# Editing a nanobody against a DUF6876 protein

The starting design is a 121-residue nanobody that the model cannot place with confidence on its target, a DUF6876 domain-containing protein from Flavobacteriaceae. All structures and binding outcomes here are computed, not measured.

Target: MNTERIRHELAGFQATGQLYRYPYFNFIYTDGIKLMAELCKADWLVTDSAIQAMDLMKQSAFVTIDLFKEGDTAKIDYSDGNGNILHRQGYSFTDFPLETFRMYFVNNTLLLPSEY

Starting design: QVQLQESGGGLVQAGGSLRLSCAASGTTVGRHNMGWYRQAPGKEREFVAAILRGGRTNYADSVKGRFTISRDNAKNTVYLQMNSLKPEDTAVYYCAVDVFDESSGIFEVYWGQGTQVTVSS

Here is the predicted structure of the unmutated complex.
């Protein structure tokens, strides 16, 4: 719908370094992740990905999170950043606006690659 | 206004079972992540179980295999089935829901009043 606007806002975003603690689950997210969740209406992605990545930290101190859209469906690949897939999650429907999107999870924190 | 009402707590002998309910109003349980925390006297509130918007569940290690979270969207209610209860499960159990607040740009958590679960040996 507003994909070009969203990409523009994310590309122009200047991080303040502020961190937010998610109070219900014990993880941290950055102001870049907060902006993404606002623009994309994707609070579900923040919690789904962070909770999954917290479990995967038993296997890797660093988790790469890659969302791929195929029409109305999506998948998320969780990897260790060295080409090893740790987990795959499918979604039978999504209204996520971007065709691809990447985040990292490290030090109990969900963040954009530009914030790493 | 989001309101959460817990019920089903009580006194039970070790090895017994209880079913907690959390009825929600002012929000739809199927559209949000919901779950349970507990707090024993003198301890910090700790995570117990969650059911995510998409139906995926997550549990604290201390309750895995004994507790099951579920929801009934028609009744707008989330349940916690607690089996094989131990004295260590004694706590006030709180239902909670997270809601993304677009006006503030952050996640908000709404808590219920809590229900006491006491497990005697």
């Amino acid at each position: 719908m507003n994909t070009e606007r969203i990409r523009h806002e994310l590309a122009g975003f200047q991080a303040t370094g502020q961190l937010y603690r998610y109070p219900y689950f014990n993880f941290i997210y950055t102001d870049g992740i907060k902006l993404m969740a606002e623009l994309c209406k994707a609070d579900w992605l923040v919690t789904d990905s962070a909770i999954q990545a917290m479990d995967l930290m038993k296997q890797s101190a660093f988790v790469t999170i890659d969302l791929f859209k195929e029409g109305d469906t999506a998948k998320i690949d969780y990897s260790d950043g060295n080409g090893n897939i740790l987990h795959r999650q499918g979604y039978s429907f999504t209204d996520f606006p971007l065709e691809t999107f990447r985040m990292y999870f490290v030090n109990n924190t969900l963040l954009l690659p530009s914030e790493y | 206004q989001v309101q959460l009402q817990e019920s089903g707590g009580g006194l039970v002998q070790a090895g017994g079972s209880l079913r907690l309910s959390c009825a929600a109003s002012g929000t739809t349980v199927g559209r949000h992540n919901m779950g349970w925390y507990r707090q024993a006297p003198g301890k910090e509130r700790e995570f117990v179980a969650a059911i995510l918007r998409g139906g995926r569940t997550n549990y604290a290690d201390s309750v895995k295999g004994r507790f099951t979270i579920s929801r009934d969207n028609a009744k707008n209610t989330v349940y916690l089935q607690m089996n094989s209860l131990k004295p260590e499960d004694t706590a006030v159990y709180y239902c909670a829901v997270d809601v993304f607040d677009e006006s503030s740009g952050i996640f908000e958590v709404y808590w219920g009043q809590g229900t006491q679960v006491t497990v005697s040996s």

Residues are numbered sequentially along each chain, without an antibody numbering scheme. Every edit is to the nanobody, and each step is compared with the working design, the best so far. CDR1, CDR2 and CDR3 are the nanobody's variable loops.

## Isoleucine in place of Leu52, methionine in place of Phe100

What follows from exchanging hydrophobic side chains in CDR2 and CDR3?

Prediction: The nanobody is less likely to bind, by the model. Its placement stays uncertain, so contacts cannot explain why.

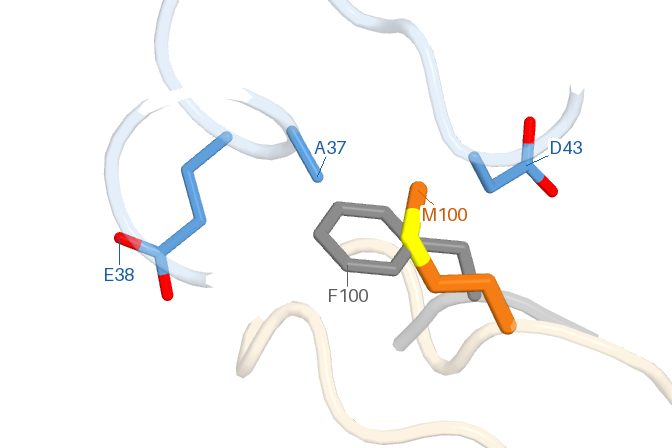
Methionine in place of Phe100 near target Ala37, Glu38 and Asp43, with the old side chain gray, the new one orange and target residues blue. Throughout, dashed lines are the polar contacts of just the one model drawn; some don't hold up in repeat predictions, and the text doesn't count them.

## Phenylalanine in place of both Leu52 and Ile106

How do rings in CDR2 and CDR3 fare?

Prediction: A weaker binder is expected. The added bulk brings no reliable pose to interpret.

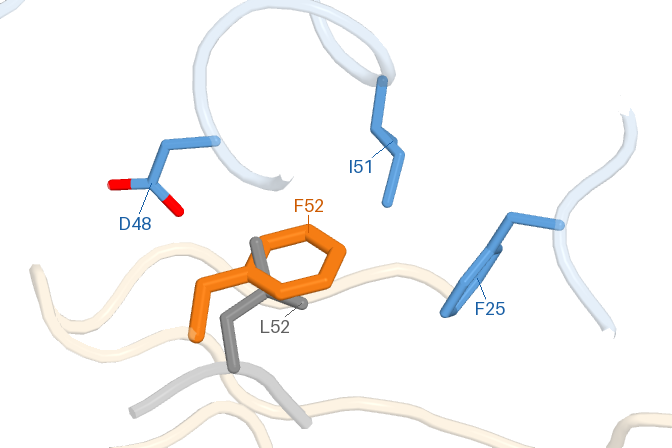
Phenylalanine in place of Leu52, with target Phe25, Asp48 and Ile51.

## Lysine in place of Arg53, valine in place of Ser104

What does this CDR2 and CDR3 pair do?

Prediction: Expected binding is about unchanged. A pose does emerge, with Lys53 forming a salt bridge to target Asp43 and the Val104 backbone hydrogen-bonding to target Lys34. Plausible contacts alone do not make a better design, and neither edit is kept.

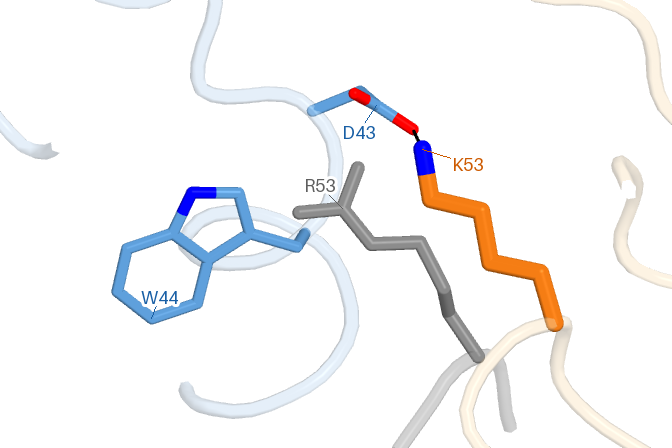
Lysine in place of Arg53, with target Asp43 and Trp44.

## Threonine in place of Phe100, tyrosine in place of both Gly105 and Ile106

What comes of moving aromatic bulk along CDR3?

Prediction: This is a predicted loss, with no dependable pose to account for it.

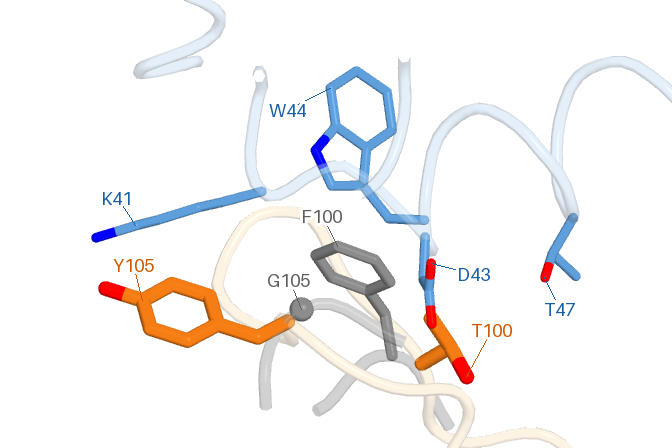
Threonine in place of Phe100 and tyrosine in place of Gly105, with the old binder overlaid on the new pose near target Lys41, Asp43, Trp44 and Thr47.

## Phenylalanine in place of Leu52, methionine in place of Gly105

How do larger side chains at these loop positions compare?

Prediction: Binding is less likely, by the model, and the pose is again unresolved.

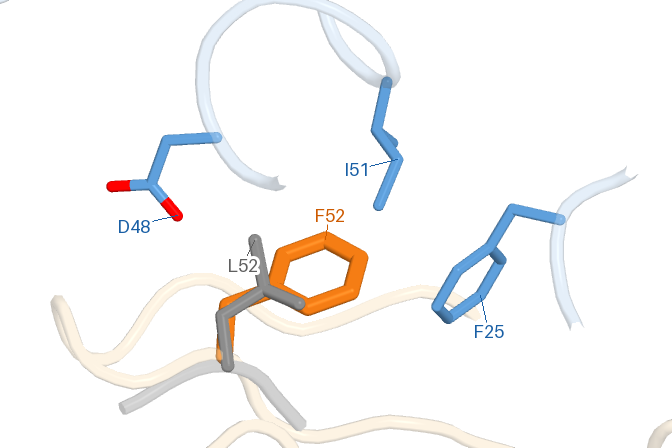
Phenylalanine in place of Leu52, with target Phe25, Asp48 and Ile51.

## Isoleucine in place of Gly35, phenylalanine in place of Ser104

What does hydrophobic bulk in CDR1 and CDR3 do?

Prediction: Expected binding hardly moves, and no clear placement appears. The starting sequence remains the working design.

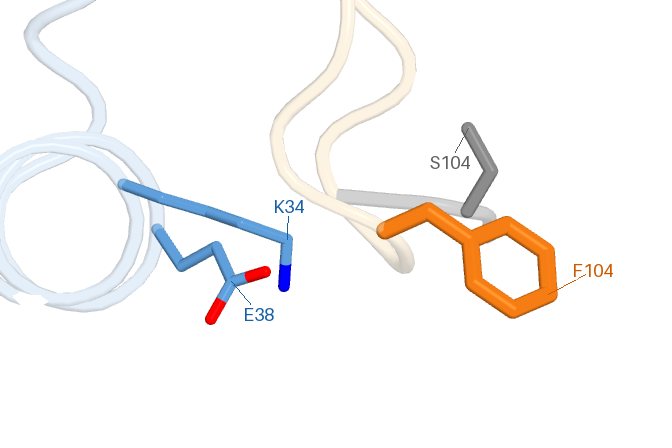
Phenylalanine in place of Ser104, with target Lys34 and Glu38.

## Tyrosine in place of Gly35, isoleucine in place of Arg56, glycine in place of Ala96

What happens with an edit in each CDR?

Prediction: The nanobody is expected to be a stronger binder, and this becomes the working design. It now has a defined pose. Tyr35 nestles against target Tyr22, Tyr24 and Phe25, hydrogen-bonding to Tyr22. Ile56 rests against target Gln89, and Gly96 grazes target Tyr24. Covering the aromatic patch may help, but no single edit can take the credit.

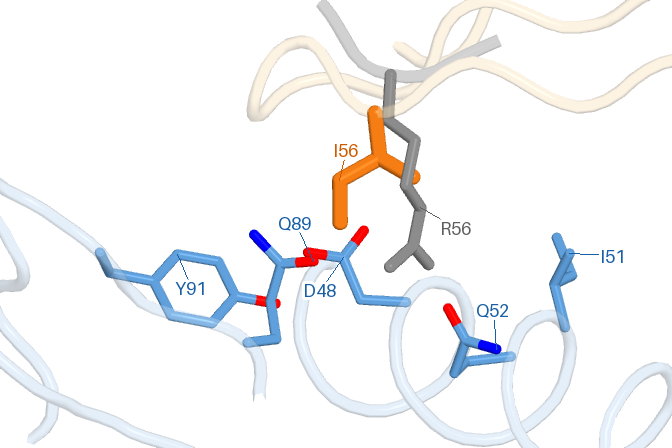
Isoleucine in place of Arg56, with target Asp48, Ile51, Gln52, Gln89 and Tyr91.

## Glycine in place of Tyr35, arginine in place of Ile56, glycine in place of Asn58

What follows from two reversions and a shorter CDR2 side chain?

Prediction: The predicted loss is large, and the edits are dropped. The pose becomes uncertain, taking with it the contacts of Tyr35 and Ile56 and the light touch of Asn58 on target Phe25 and Ile51. Gly96 evidently cannot sustain the pose in this combination.

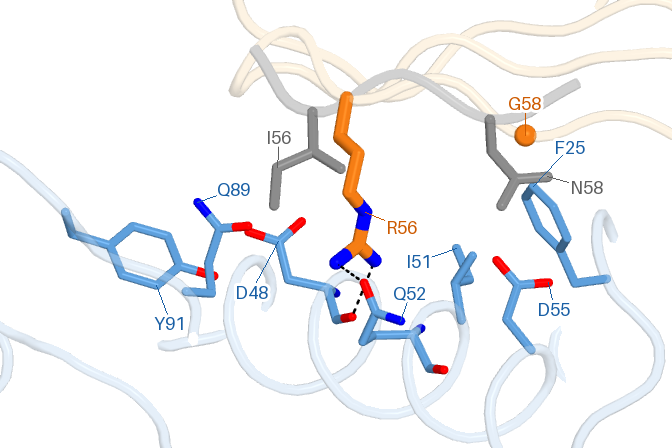
Arginine in place of Ile56 and glycine in place of Asn58, with target Phe25, Asp48, Ile51, Gln52, Asp55, Gln89 and Tyr91.

## Isoleucine in place of Arg53, asparagine in place of Phe100

How does trading a CDR2 charge and a CDR3 ring turn out?

Prediction: The model finds binding far less likely and can no longer place the nanobody. Arg53 in the working design pairs with target Asp43 and leans on target Trp44, while Phe100 covers target Ala37 and Asp43. Isoleucine cannot form a salt bridge and asparagine offers little nonpolar surface, so either could be responsible.

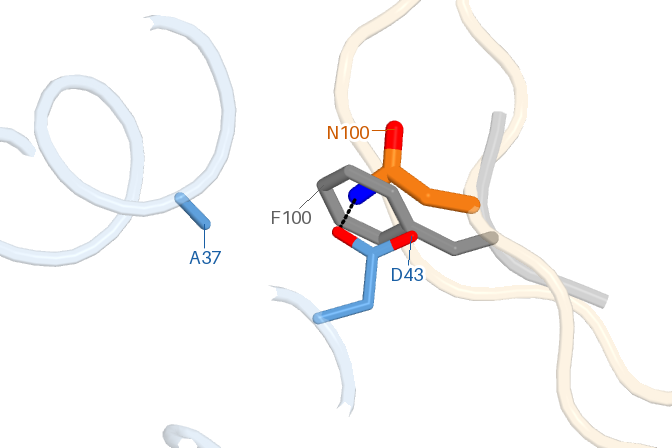
Asparagine in place of Phe100, with target Ala37 and Asp43.

## Lysine in place of Asn33, tyrosine in place of Phe100, glutamine in place of Glu102

What do these polar edits in CDR1 and CDR3 bring?

Prediction: A much weaker binder is expected, with no trustworthy pose. Gone are the Asn33 hydrogen bond to target Thr47, the Phe100 packing and the faint contact of Glu102 with target Glu38 and Lys41. A long, charged lysine may fit poorly where asparagine sits, though that edit is not isolated.

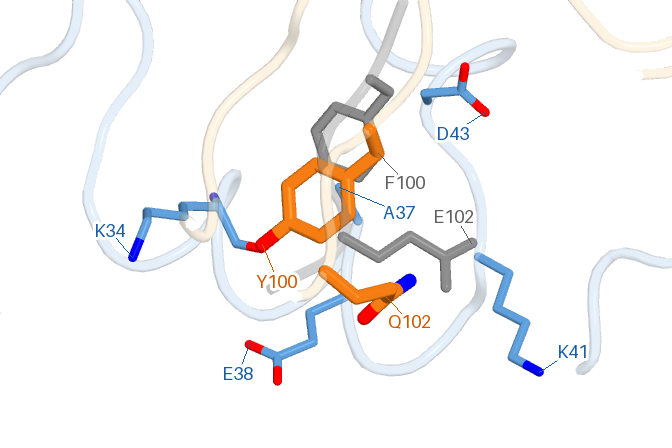
Tyrosine in place of Phe100 and glutamine in place of Glu102, with target Lys34, Ala37, Glu38, Lys41 and Asp43.

## Tyrosine in place of Glu102, asparagine in place of Ser103

How do these neighboring CDR3 edits fare?

Prediction: They give a predicted gain and join the working design. Where Glu102 only skims target Glu38 and Lys41, Tyr102 lies against Lys41 and hydrogen-bonds to target Asp43. Asn103, like the serine, just brushes Glu38, and the Ser104 backbone loses its bond to target Lys34. Tyrosine is the likelier contributor, since its ring suits lysine's long chain and its hydroxyl suits a carboxylate, but it is not tested alone.

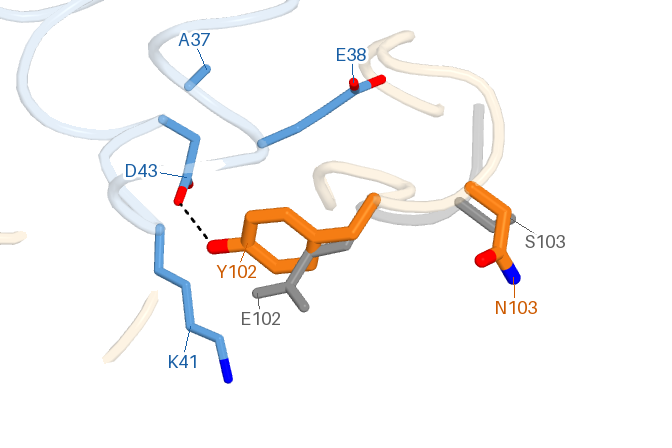
Tyrosine in place of Glu102 and asparagine in place of Ser103, with target Ala37, Glu38, Lys41 and Asp43.

## Asparagine in place of Leu52, isoleucine in place of Val109

What results from a more polar CDR2 and a slightly bulkier CDR3?

Prediction: The design is less likely to bind, by the model, and is set aside. Leu52 sits against target Asp48 and Ile51, whereas Asn52 hardly reaches Asp48. Ile109 keeps valine's contact with target Pro23 but not with Tyr24. Arg53 gains contacts with target Asp48, Tyr91 and Phe93, yet Tyr35 loses its packing against target Tyr22, Tyr37 its bond to the target Tyr24 backbone, and Ile56 its contact with target Gln89. The aromatic patch appears less well held.

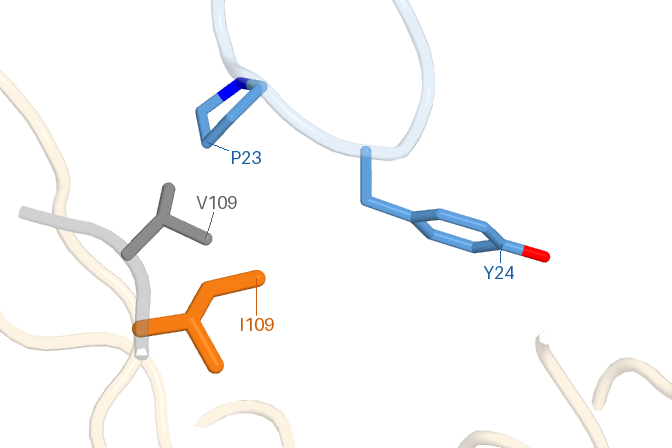
Isoleucine in place of Val109, with target Pro23 and Tyr24.

## Glycine in place of Tyr35, asparagine in place of Leu52, isoleucine in place of Val109

What happens when the same pair comes with a CDR1 reversion?

Prediction: A far stronger binder is expected, and all three edits are carried forward. Gly35 gives up the ring's contacts and bonds through its backbone to target Tyr24. Asn52 now meets target Phe25 and Ile51, and Ile109 reaches both target Pro23 and Tyr24. Asn33 gains a hydrogen bond to target Tyr22. In the framework, Tyr37 shifts its bond to the target Pro23 backbone, and Phe47 moves from target Phe25 to Tyr24. Arg53 leaves target Trp44.

Only position 35 differs from the previous step, so glycine makes the difference in this setting, probably by making room for target Tyr24. Context matters, since the earlier glycine reversion, alongside Arg56 and Gly58, is part of a large predicted loss.

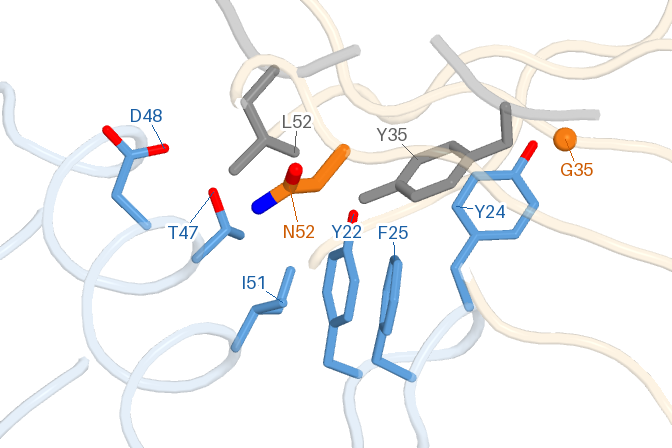
Glycine in place of Tyr35 and asparagine in place of Leu52, with target Tyr22, Tyr24, Phe25, Thr47, Asp48 and Ile51.

## Histidine in place of Asp98, leucine in place of Ile106

What effect do a ring and an isomer have in CDR3?

Prediction: The result is a large predicted loss. His98 keeps aspartate's contacts with target Tyr22 and Tyr24 and adds Pro23, while Leu106 still meets target Tyr20. Ser104 regains its bond to target Lys34. However, Tyr37 and Ile109 lose target Pro23, and Phe107 loses target Val46. The ring may displace its neighbors, though the contacts only partly explain so large a drop.

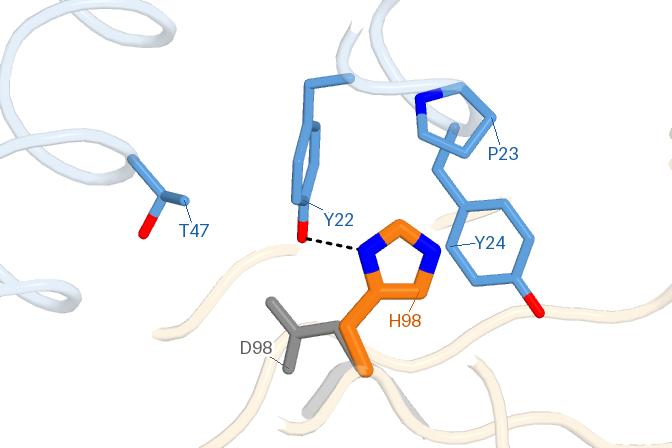
Histidine in place of Asp98, with target Tyr22, Pro23, Tyr24 and Thr47.

## Lysine in place of both Asn52 and Tyr102, leucine in place of Phe107

How do added positive charges and an aliphatic residue fare in CDR2 and CDR3?

Prediction: Binding is much less likely, by the model, and the pose is no longer reliable. Phe107 in the working design spans target Tyr22, Tyr29, Asp43, Val46 and Thr47, a pocket leucine may underfill. The lysines would lie near target Phe25 and Ile51 at position 52 and Lys41 at position 102, risking buried charge and repulsion. These effects cannot be separated.

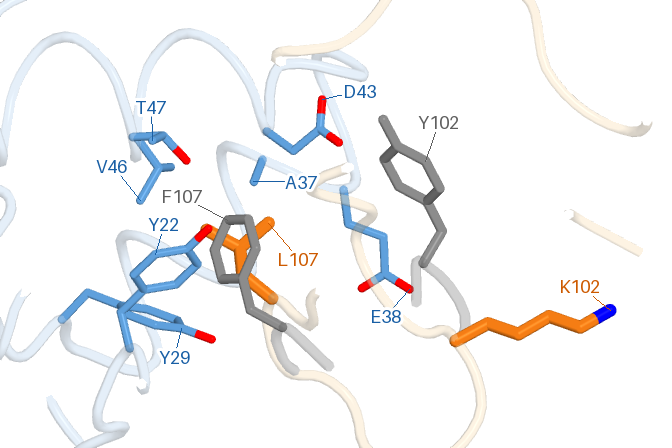
Leucine in place of Phe107 and lysine in place of Tyr102, with target Tyr22, Tyr29, Ala37, Glu38, Asp43, Val46 and Thr47.

## Glutamate in place of Asp98, tyrosine in place of Ser104

What do a longer acid and another ring do in CDR3?

Prediction: A weaker binder is expected, so neither edit stays. Glu98 retains the contacts with target Tyr22 and Tyr24 but brings its negative charge close to target Asp43, and Val97 loses its backbone bond to target Tyr24. Tyr104, like serine, scarcely contacts target Lys34 and Glu38. Together with the histidine result, this suggests that position 98 has little spare room.

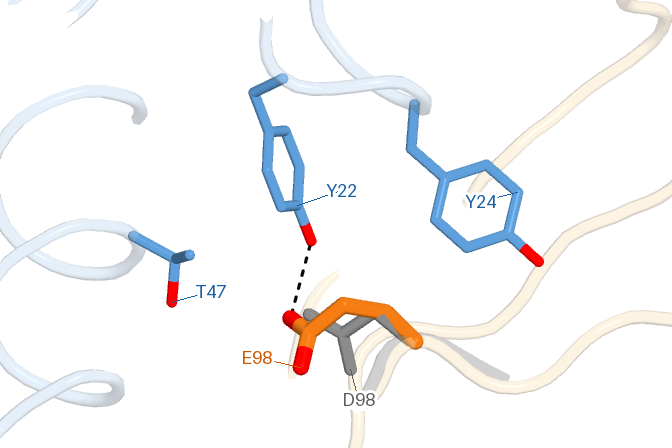
Glutamate in place of Asp98, with target Tyr22, Tyr24 and Thr47.

## The resulting design

The best design overall comes from the step combining Gly35, Asn52 and Ile109, and it also carries Ile56, Gly96, Tyr102 and Asn103. It has a confidently modelled interface and is expected to be a far stronger binder than the start.

Final design: QVQLQESGGGLVQAGGSLRLSCAASGTTVGRHNMGWYRQAPGKEREFVAAINRGGITNYADSVKGRFTISRDNAKNTVYLQMNSLKPEDTAVYYCGVDVFDYNSGIFEIYWGQGTQVTVSS

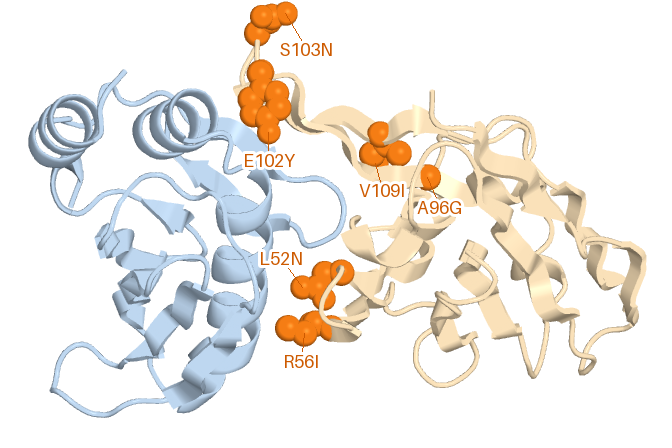
The whole final complex, with the target pale blue, the binder pale orange and side chains that differ from the start as orange spheres.

## What this target wants

The predictions favor a close fit around the target's aromatic stretch, Tyr22 to Phe25. Binder Gly35, Gly96 and Val97 make backbone hydrogen bonds to target Tyr24, while Tyr37, Phe47, Ala50 and Ile109 surround it with nonpolar surface. Short polar side chains suit binder positions 33, 58 and 98, with Asn33 and Asp98 bonding to target Tyr22 and Asn58 to the target Tyr24 backbone.

Nearby, the predictions favor aromatic rings in CDR3: Phe107 between the target's tyrosines and helix, Phe100 over target Ala37 and Asp43, and Tyr102 beside target Lys41. Binder Gly105 and Ile106 add contacts with target Tyr29 and Tyr20. In CDR2, compact Asn52 and hydrophobic Ile56 meet target Ile51, and Arg53 supplies a positive partner for target Asp48.

The clearest thing to avoid is tyrosine at binder position 35 once Asn52 and Ile109 are present. Larger residues at 98, replacements for Phe100 or Phe107, and lysine at 33, 52 or 102 also accompany predicted losses, though always alongside other edits.